The target is an HD domain-containing protein from Nocardiaceae.

Target sequence: MDEAILALLAPLTETRRAHSIAVGRRMESFADCLPPALRADAIAAAYLHDVGYGHPDIGFHPVDGARLLRSRGYSPVVCHIVAFHTAAEIEADVRGLDPTIFESFALHDVPGLHIADDLMWWADLSVGPNGEAMTVDQRLSEILSRYEVGSVVHTAITRAEPRLREAVQRVSGSM

Starting binder: MTKEELREEFRAYSRERKRAWLKAFRKKLKAAGKTKELKAFDAQAGYDNDTYDDNGDYDEAFDYYLERILP

Backbone model:
Amino acid sequence: MDEAILALLAPLTETRRAHSIAVGRRMESFADCLPPALRADAIAAAYLHDVGYGHPDIGFHPVDGARLLRSRGYSPVVCHIVAFHTAAEIEADVRGLDPTIFESFALHDVPGLHIADDLMWWADLSVGPNGEAMTVDQRLSEILSRYEVGSVVHTAITRAEPRLREAVQRVSGSM
Amino acid sequence: MTKEELREEFRAYSRERKRAWLKAFRKKLKAAGKTKELKAFDAQAGYDNDTYDDNGDYDEAFDYYLERILP
């Protein structure tokens, strides 16, 4: 793992760093599913997907992270994967955020990008809050047990569940 | 009490007791005018600045408190 990535993760709590590192290693293990041109970027995005928690901007970690990484010279692919990770658009909608916050991170006509997004979502959903391996069912149950019914996160995960499970299903066909 | 002992104790709290701690601690920071600390706390805990206190990860918020705020 790159020392620059470690430095970016330093502001995170120990548990979020452990989660981020485990997600990154999960992506490394399955990056061969991706076109060669996307592999390094997908791996970097997986390690850095939660970096926005340590670098607040608008207070929404997927976009805060993507904005930070752009300012540090990371490719548009890395910034896209981080901005949209794990159904971020649904969570933003539940929070009442303006969807235009995603516009500059949208990419079109990048071969295999949708597979990288699915793999990113799968990797995030297969690693627990302390970096422990989990099934998607275990991970979703774990998240929902920590948040009250009616909270933003509980609502967002409940609404996103079909999309999350579809992404995971597509990835299992590629692995 | 060690930080590990405090973490274990907090994790054993009910969800309602954890939420009460979060609200009280955030209120204390606001009252003390510690705006930078509050922003850093909220960002790490996944908590926004509106009236929906239950949007945070209670255990993550407490971990951040232990690691970065408690002396």

All structures and binding effects described here are predicted by computation, and none has been measured.

## Positions 57 and 68

In the starting binder, loop residue D57 forms a salt bridge with target R146 and rests on Y147. Binder R68, in helix 4, touches target P11 and hydrogen-bonds to the backbone of A10 and L12, close to the positively charged R17. Does the D57→E/R68→F variant bind more tightly?

Yes, more tightly, by prediction, and it becomes the parent sequence, the one to beat. E57 bridges to target R16 and keeps Y147, while F68 lies against target P11, L12 and T13. An uncharged ring plausibly suits this loop, though either mutation could be responsible.

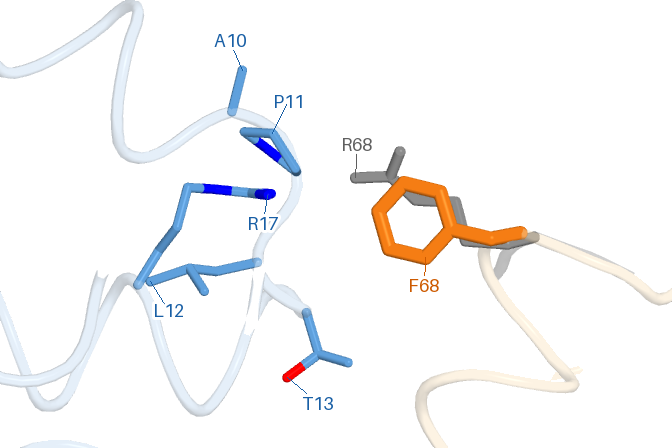
R68→F near target A10, P11, L12, T13 and R17, with the old side chain gray, the new one orange and target residues blue. Dashes in these pictures mark polar contacts in a single prediction; the discussion ignores those that don't recur across predictions.

## Positions 39 and 44

In binder helix 3, K39 contacts target P56 and D57, while Q44 hydrogen-bonds with target R16 and the Y53 backbone. Is K39→Y/Q44→E a gain-of-affinity change?

No, predicted affinity falls sharply. The variant has no reliable modelled pose, so its contacts cannot explain the loss.

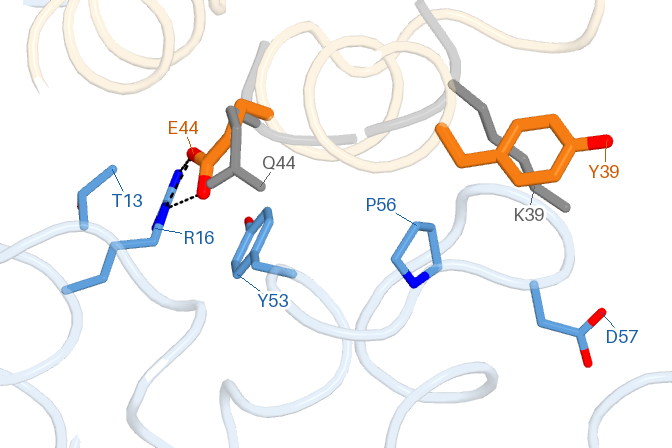
K39→Y/Q44→E with target T13, R16, Y53, P56 and D57.

## Position 52

Binder Y52 sits in a loop, without lasting contact with the target. Does Y52→F show enhanced affinity over the parent sequence?

No, predicted affinity is diminished. F52 makes no steady contact either, although binder D54 now touches target S151. The lost hydroxyl might have supported the loop's shape, but the contacts leave the cause open.

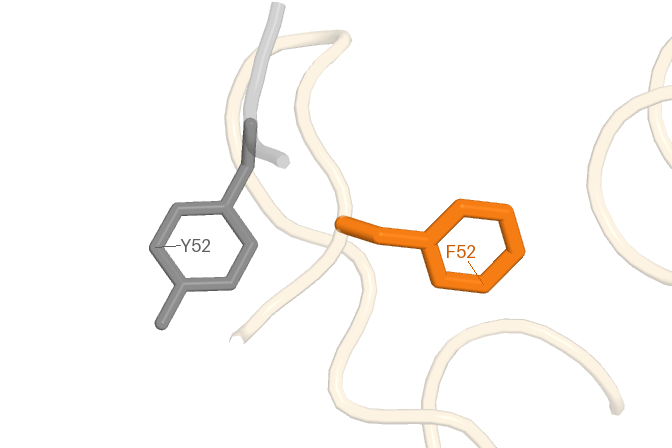
Y52→F, with the old binder laid onto the new pose and no target residue close enough to draw.

## Positions 57 and 58

Binder E57 pairs with target R16 and leans on Y147, while Y58, in helix 4, has no stable partner on the target. True or false: E57→L/Y58→E makes a weaker binder.

True, it is predicted to be weaker. L57 touches target Y147 and V153 but cannot form a salt bridge, and E58 finds no partner. Binder Q44 also loses its bond to target R16. The missing charge at 57 may matter, though Y58→E could contribute.

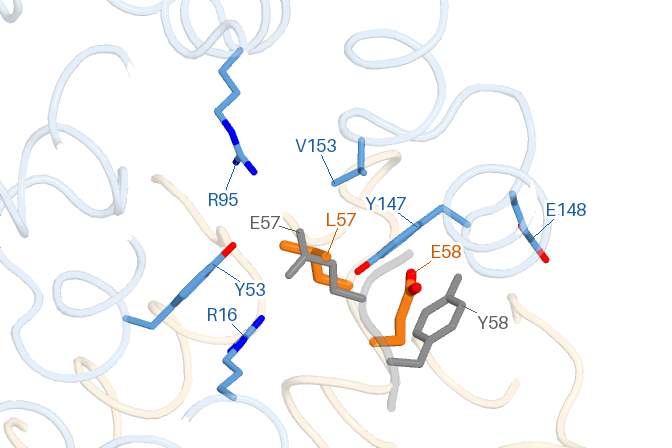
E57→L/Y58→E with target R16, Y147 and V153.

## Positions 44 and 57

Binder Q44 and E57 both engage target R16, and they also reach Y53 and Y147, respectively. In which direction does Q44→R/E57→A push binding?

Downward, in the prediction. R44 lies against target Y53 and bonds to its backbone, but A57 only grazes Y147, and binder A43 slips off target P56. Neither new residue engages target R16, and removing an acid while adding a base probably suits that positive neighborhood poorly.

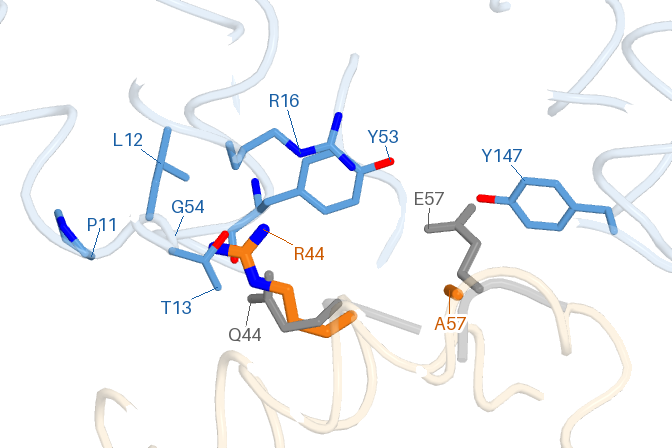
Q44→R/E57→A with target R16, Y53 and Y147.

## Positions 40 and 55

Binder A40, in helix 3, only brushes target P56. Loop residue N55 lightly touches target R95, Y147, S151, V152 and V153. What is the verdict on A40→H/N55→G: tighter, looser or the same?

Tighter, as modelled, and this becomes the parent sequence. H40 settles against target P56, G55 skims Y147 and S151, and binder D54 gains contact with target V152. Histidine may fill spare room while glycine lets the loop bend, but their contributions cannot be separated.

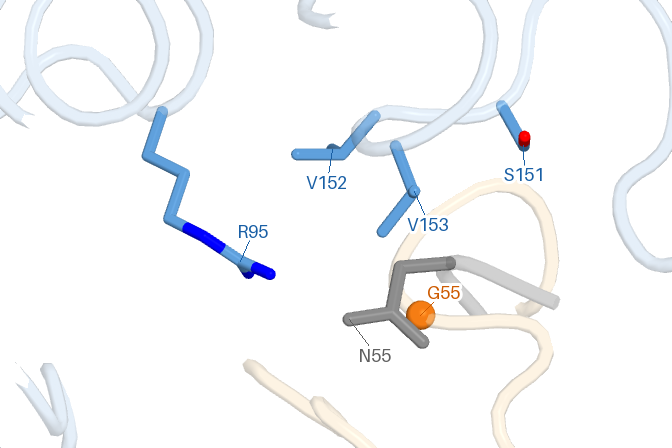
N55→G with target R95, S151, V152 and V153.

## Positions 39 and 57

Binder K39 rests on target P56 and D57, bonding to the latter's backbone. Binder E57 pairs with target R16 and hydrogen-bonds to Y147. Does K39→G/E57→D bind more tightly than the parent sequence?

No, it is predicted to bind far less tightly. G39 scarcely reaches target P56, while binder D57 keeps target Y147 and switches its salt bridge to R146. Glycine is the likelier cause, since it removes lysine's contacts and tends to destabilize helices.

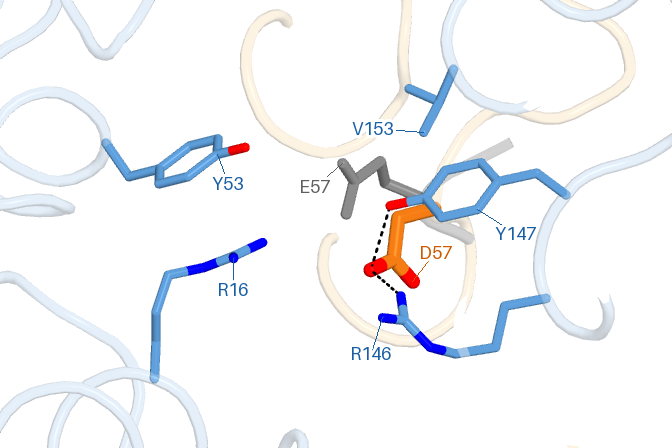
E57→D with target R16, R146 and Y147.

## Positions 19 and 68

Binder R19, in helix 2, forms a salt bridge with target E148, and binder F68 covers target P11 and L12. Does R19→M/F68→M bring a gain in affinity?

No, it reduces computed affinity. M19 has no steady contact, and M68 retains only target P11. The lost charge pair, the reduced nonpolar contact or both could account for this.

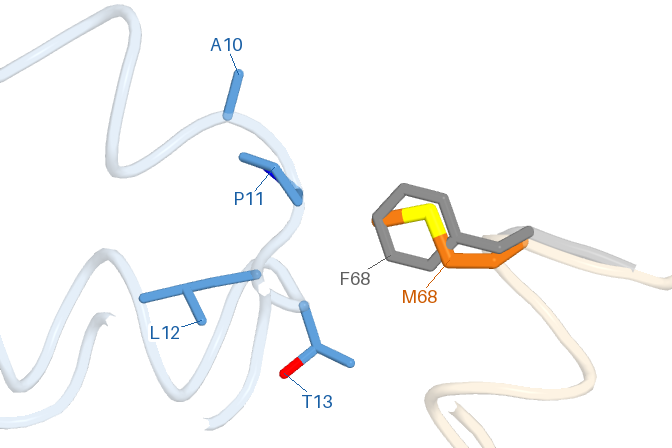
F68→M with target A10, P11, L12 and T13.

## Position 43

Binder A43, in helix 3, sits against target P56. Is affinity enhanced in the A43→E variant?

No, the prediction shows it diminished. E43 reaches target Y53 and G59 as well as P56, but brings its negative charge near target D64. Repulsion or crowding may outweigh the added contact.

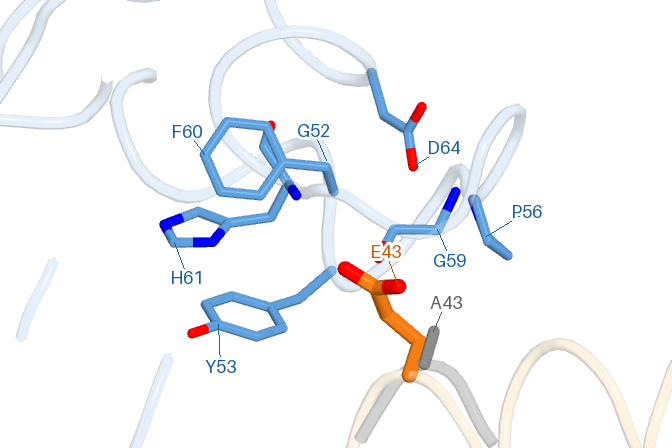
A43→E with target Y53, P56, G59 and D64.

## Positions 44 and 63

Binder Q44 hydrogen-bonds to the backbone of target Y53, and binder D63, in helix 4, touches target T13. True or false: Q44→M/D63→W weakens binding.

True, and the predicted loss is large. No trustworthy pose emerges, so we cannot tell whether methionine, the bulky tryptophan or their combination is to blame.

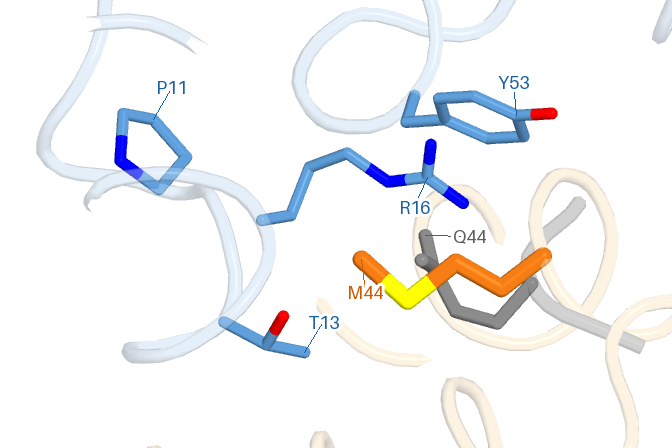
Q44→M with target P11, T13, R16 and Y53.

## Position 43 again

The parent sequence still has A43 resting on target P56. Which way does A43→L move binding?

Downward, by computation. Like glutamate, leucine touches target Y53, P56 and G59, while binder D54 and Y64 lose hold of target V152 and T13, respectively. Leucine is uncharged, so size is the likely shared problem: a larger side chain may nudge the binder out of place.

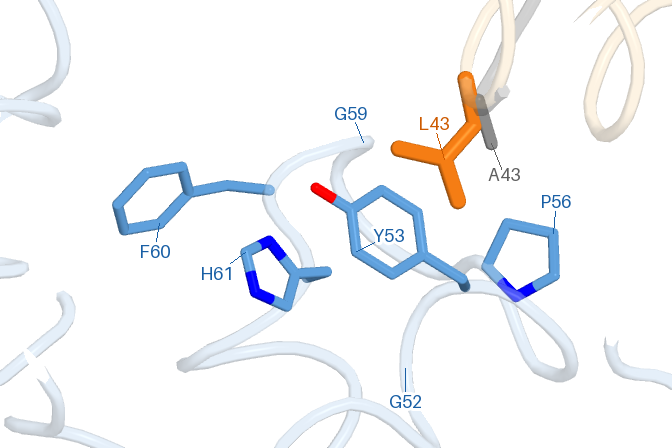
A43→L with target Y53, P56 and G59.

## Positions 54 and 57

In the binder's loop, D54 touches target V152, and E57 engages target R16 and Y147. Is D54→N/E57→D tighter, looser or the same?

Far looser, according to the prediction, with no dependable pose to inspect. Both mutations look conservative, but one removes a charge and the other shortens a side chain.

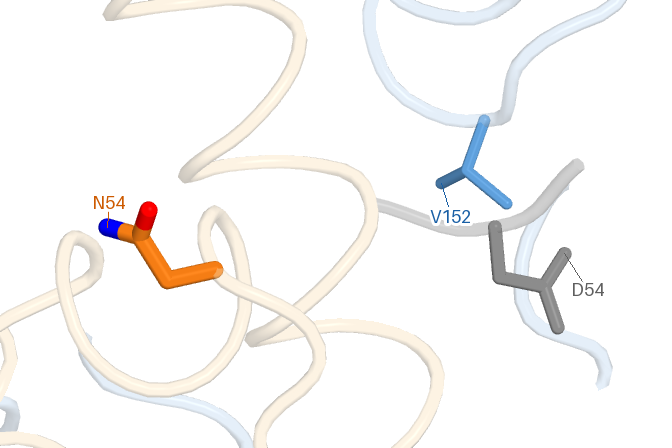
D54→N near target V152, with the variant laid onto the earlier design's pose.

## Position 57 alone

Binder E57 still holds target R16 by a salt bridge and Y147 by a hydrogen bond. Does E57→D by itself bind more tightly than the parent sequence?

No, about as tightly in the model, so E57 stays. Binder D57 pairs with target R146 and still touches Y147, suggesting that either acid can find an arginine. This points to K39→G and D54→N in the earlier large losses, alone or in concert with E57→D. It also hints that R68→F drove the first gain.

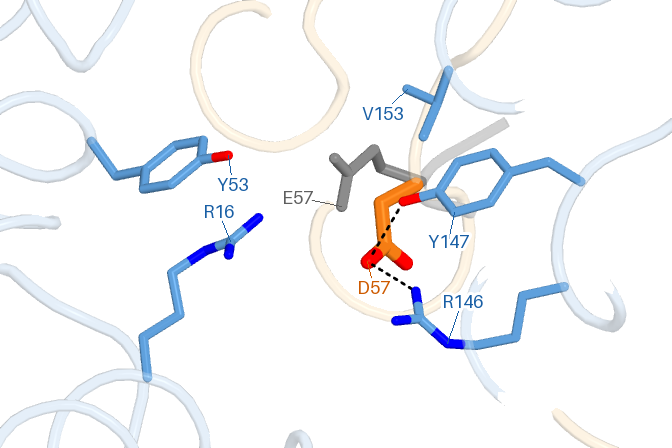
E57→D with target R16, R146 and Y147.

## Position 44 alone

The contact made by binder Q44 is a hydrogen bond to the backbone of target Y53. Is Q44→I a gain-of-affinity mutation?

Yes, predicted affinity improves, and I44 joins the parent sequence. It nestles against target T13 and Y53. Binder H40 shifts from target P56 to P11, bonding to its backbone, and binder E60 gains packing against target T13, though D54 and Y64 each lose a contact. A compact, branched nonpolar group apparently serves better here than the hydrogen bond did. The earlier methionine came with D63→W, so it offers no clean comparison.

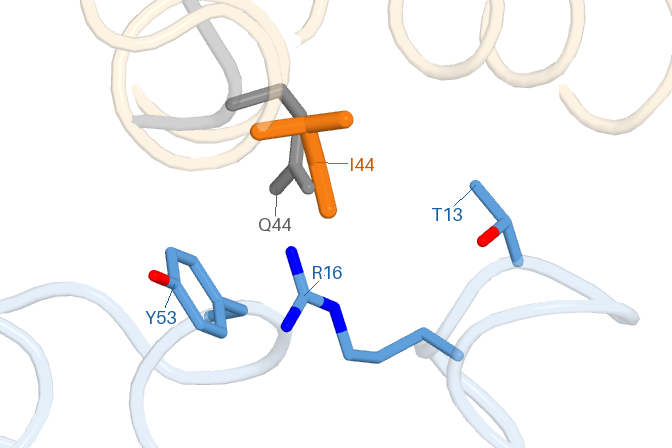
Q44→I with target T13, R16 and Y53.

## Returning to position 43

Binder A43 still touches target P56 in the current parent sequence. Does A43→E enhance affinity in this setting?

No, computed affinity is greatly diminished. E43 contacts target Y53, P56, G59 and H61, even bonding to the H61 backbone, yet remains near D64. The extra contacts probably cannot offset crowding and repulsion.

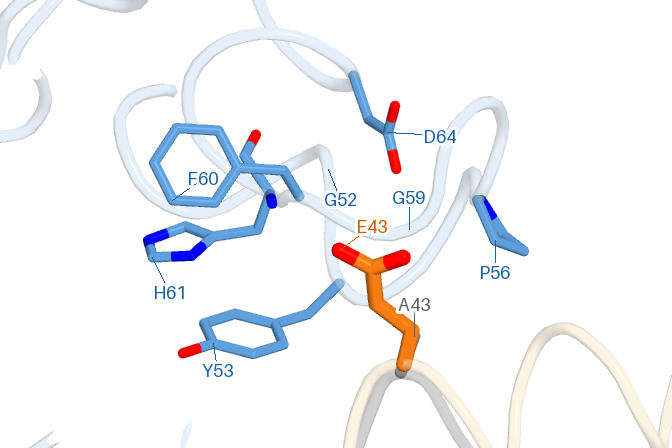
A43→E with target Y53, P56, G59, H61 and D64.

## Positions 43 and 57

Binder A43 lies on target P56, while E57 now bridges both target R16 and R146 and bonds to Y147. True or false: A43→E/E57→D gives a weaker binder.

True, much weaker by prediction. E43 repeats its contacts near target D64, and binder D57 keeps only the bridge to target R146. A43→E alone already causes a large drop, so it likely explains most of this one.

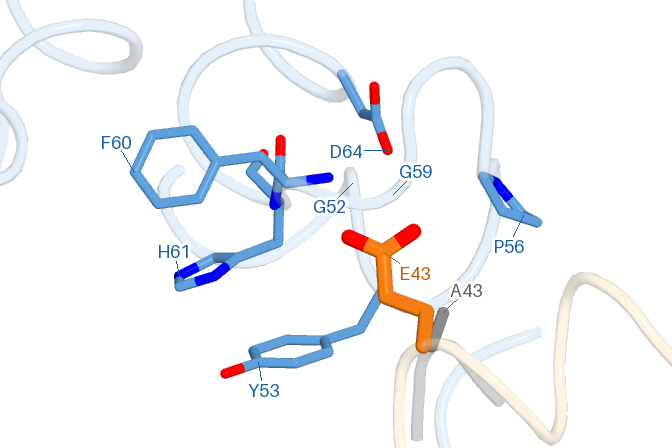
A43→E with target Y53, P56, H61 and D64.

## What this target wants

The best design carries A40→H/Q44→I/N55→G/D57→E/R68→F. It is predicted to bind far better than the starting binder, with a confidently modelled interface.

Final binder: MTKEELREEFRAYSRERKRAWLKAFRKKLKAAGKTKELKHFDAIAGYDNDTYDDGGEYDEAFDYYLEFILP

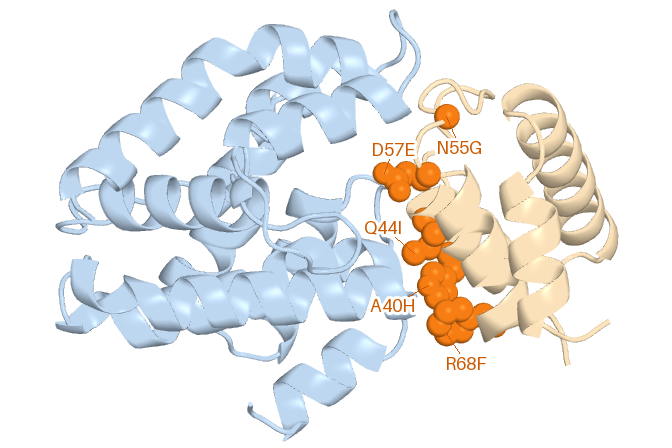
The final complex, with the target pale blue, the binder pale orange and side chains that differ from the start as orange spheres.

The predictions favor nonpolar binder residues at two spots: isoleucine at 44 against target T13 and Y53, and phenylalanine at 68 against target P11 and L12. Beside target P56, they favor a small alanine at 43 and the long lysine at 39. H40 and G55 are supported as a pair.

Complementary charges carry much of the remaining modelled interface. Binder D48 and D54 pair with target R95, binder E60 with target R16, and binder R19 with target E148. Position 57 appears to need an acid, of either length, within reach of target R16 or R146.

The predictions argue against enlarging position 43, especially with an acid near target D64, and against removing the hydroxyl of binder Y52. Paired mutations also suggest avoiding the loss of binder K39 or of the charges at 54 and 57.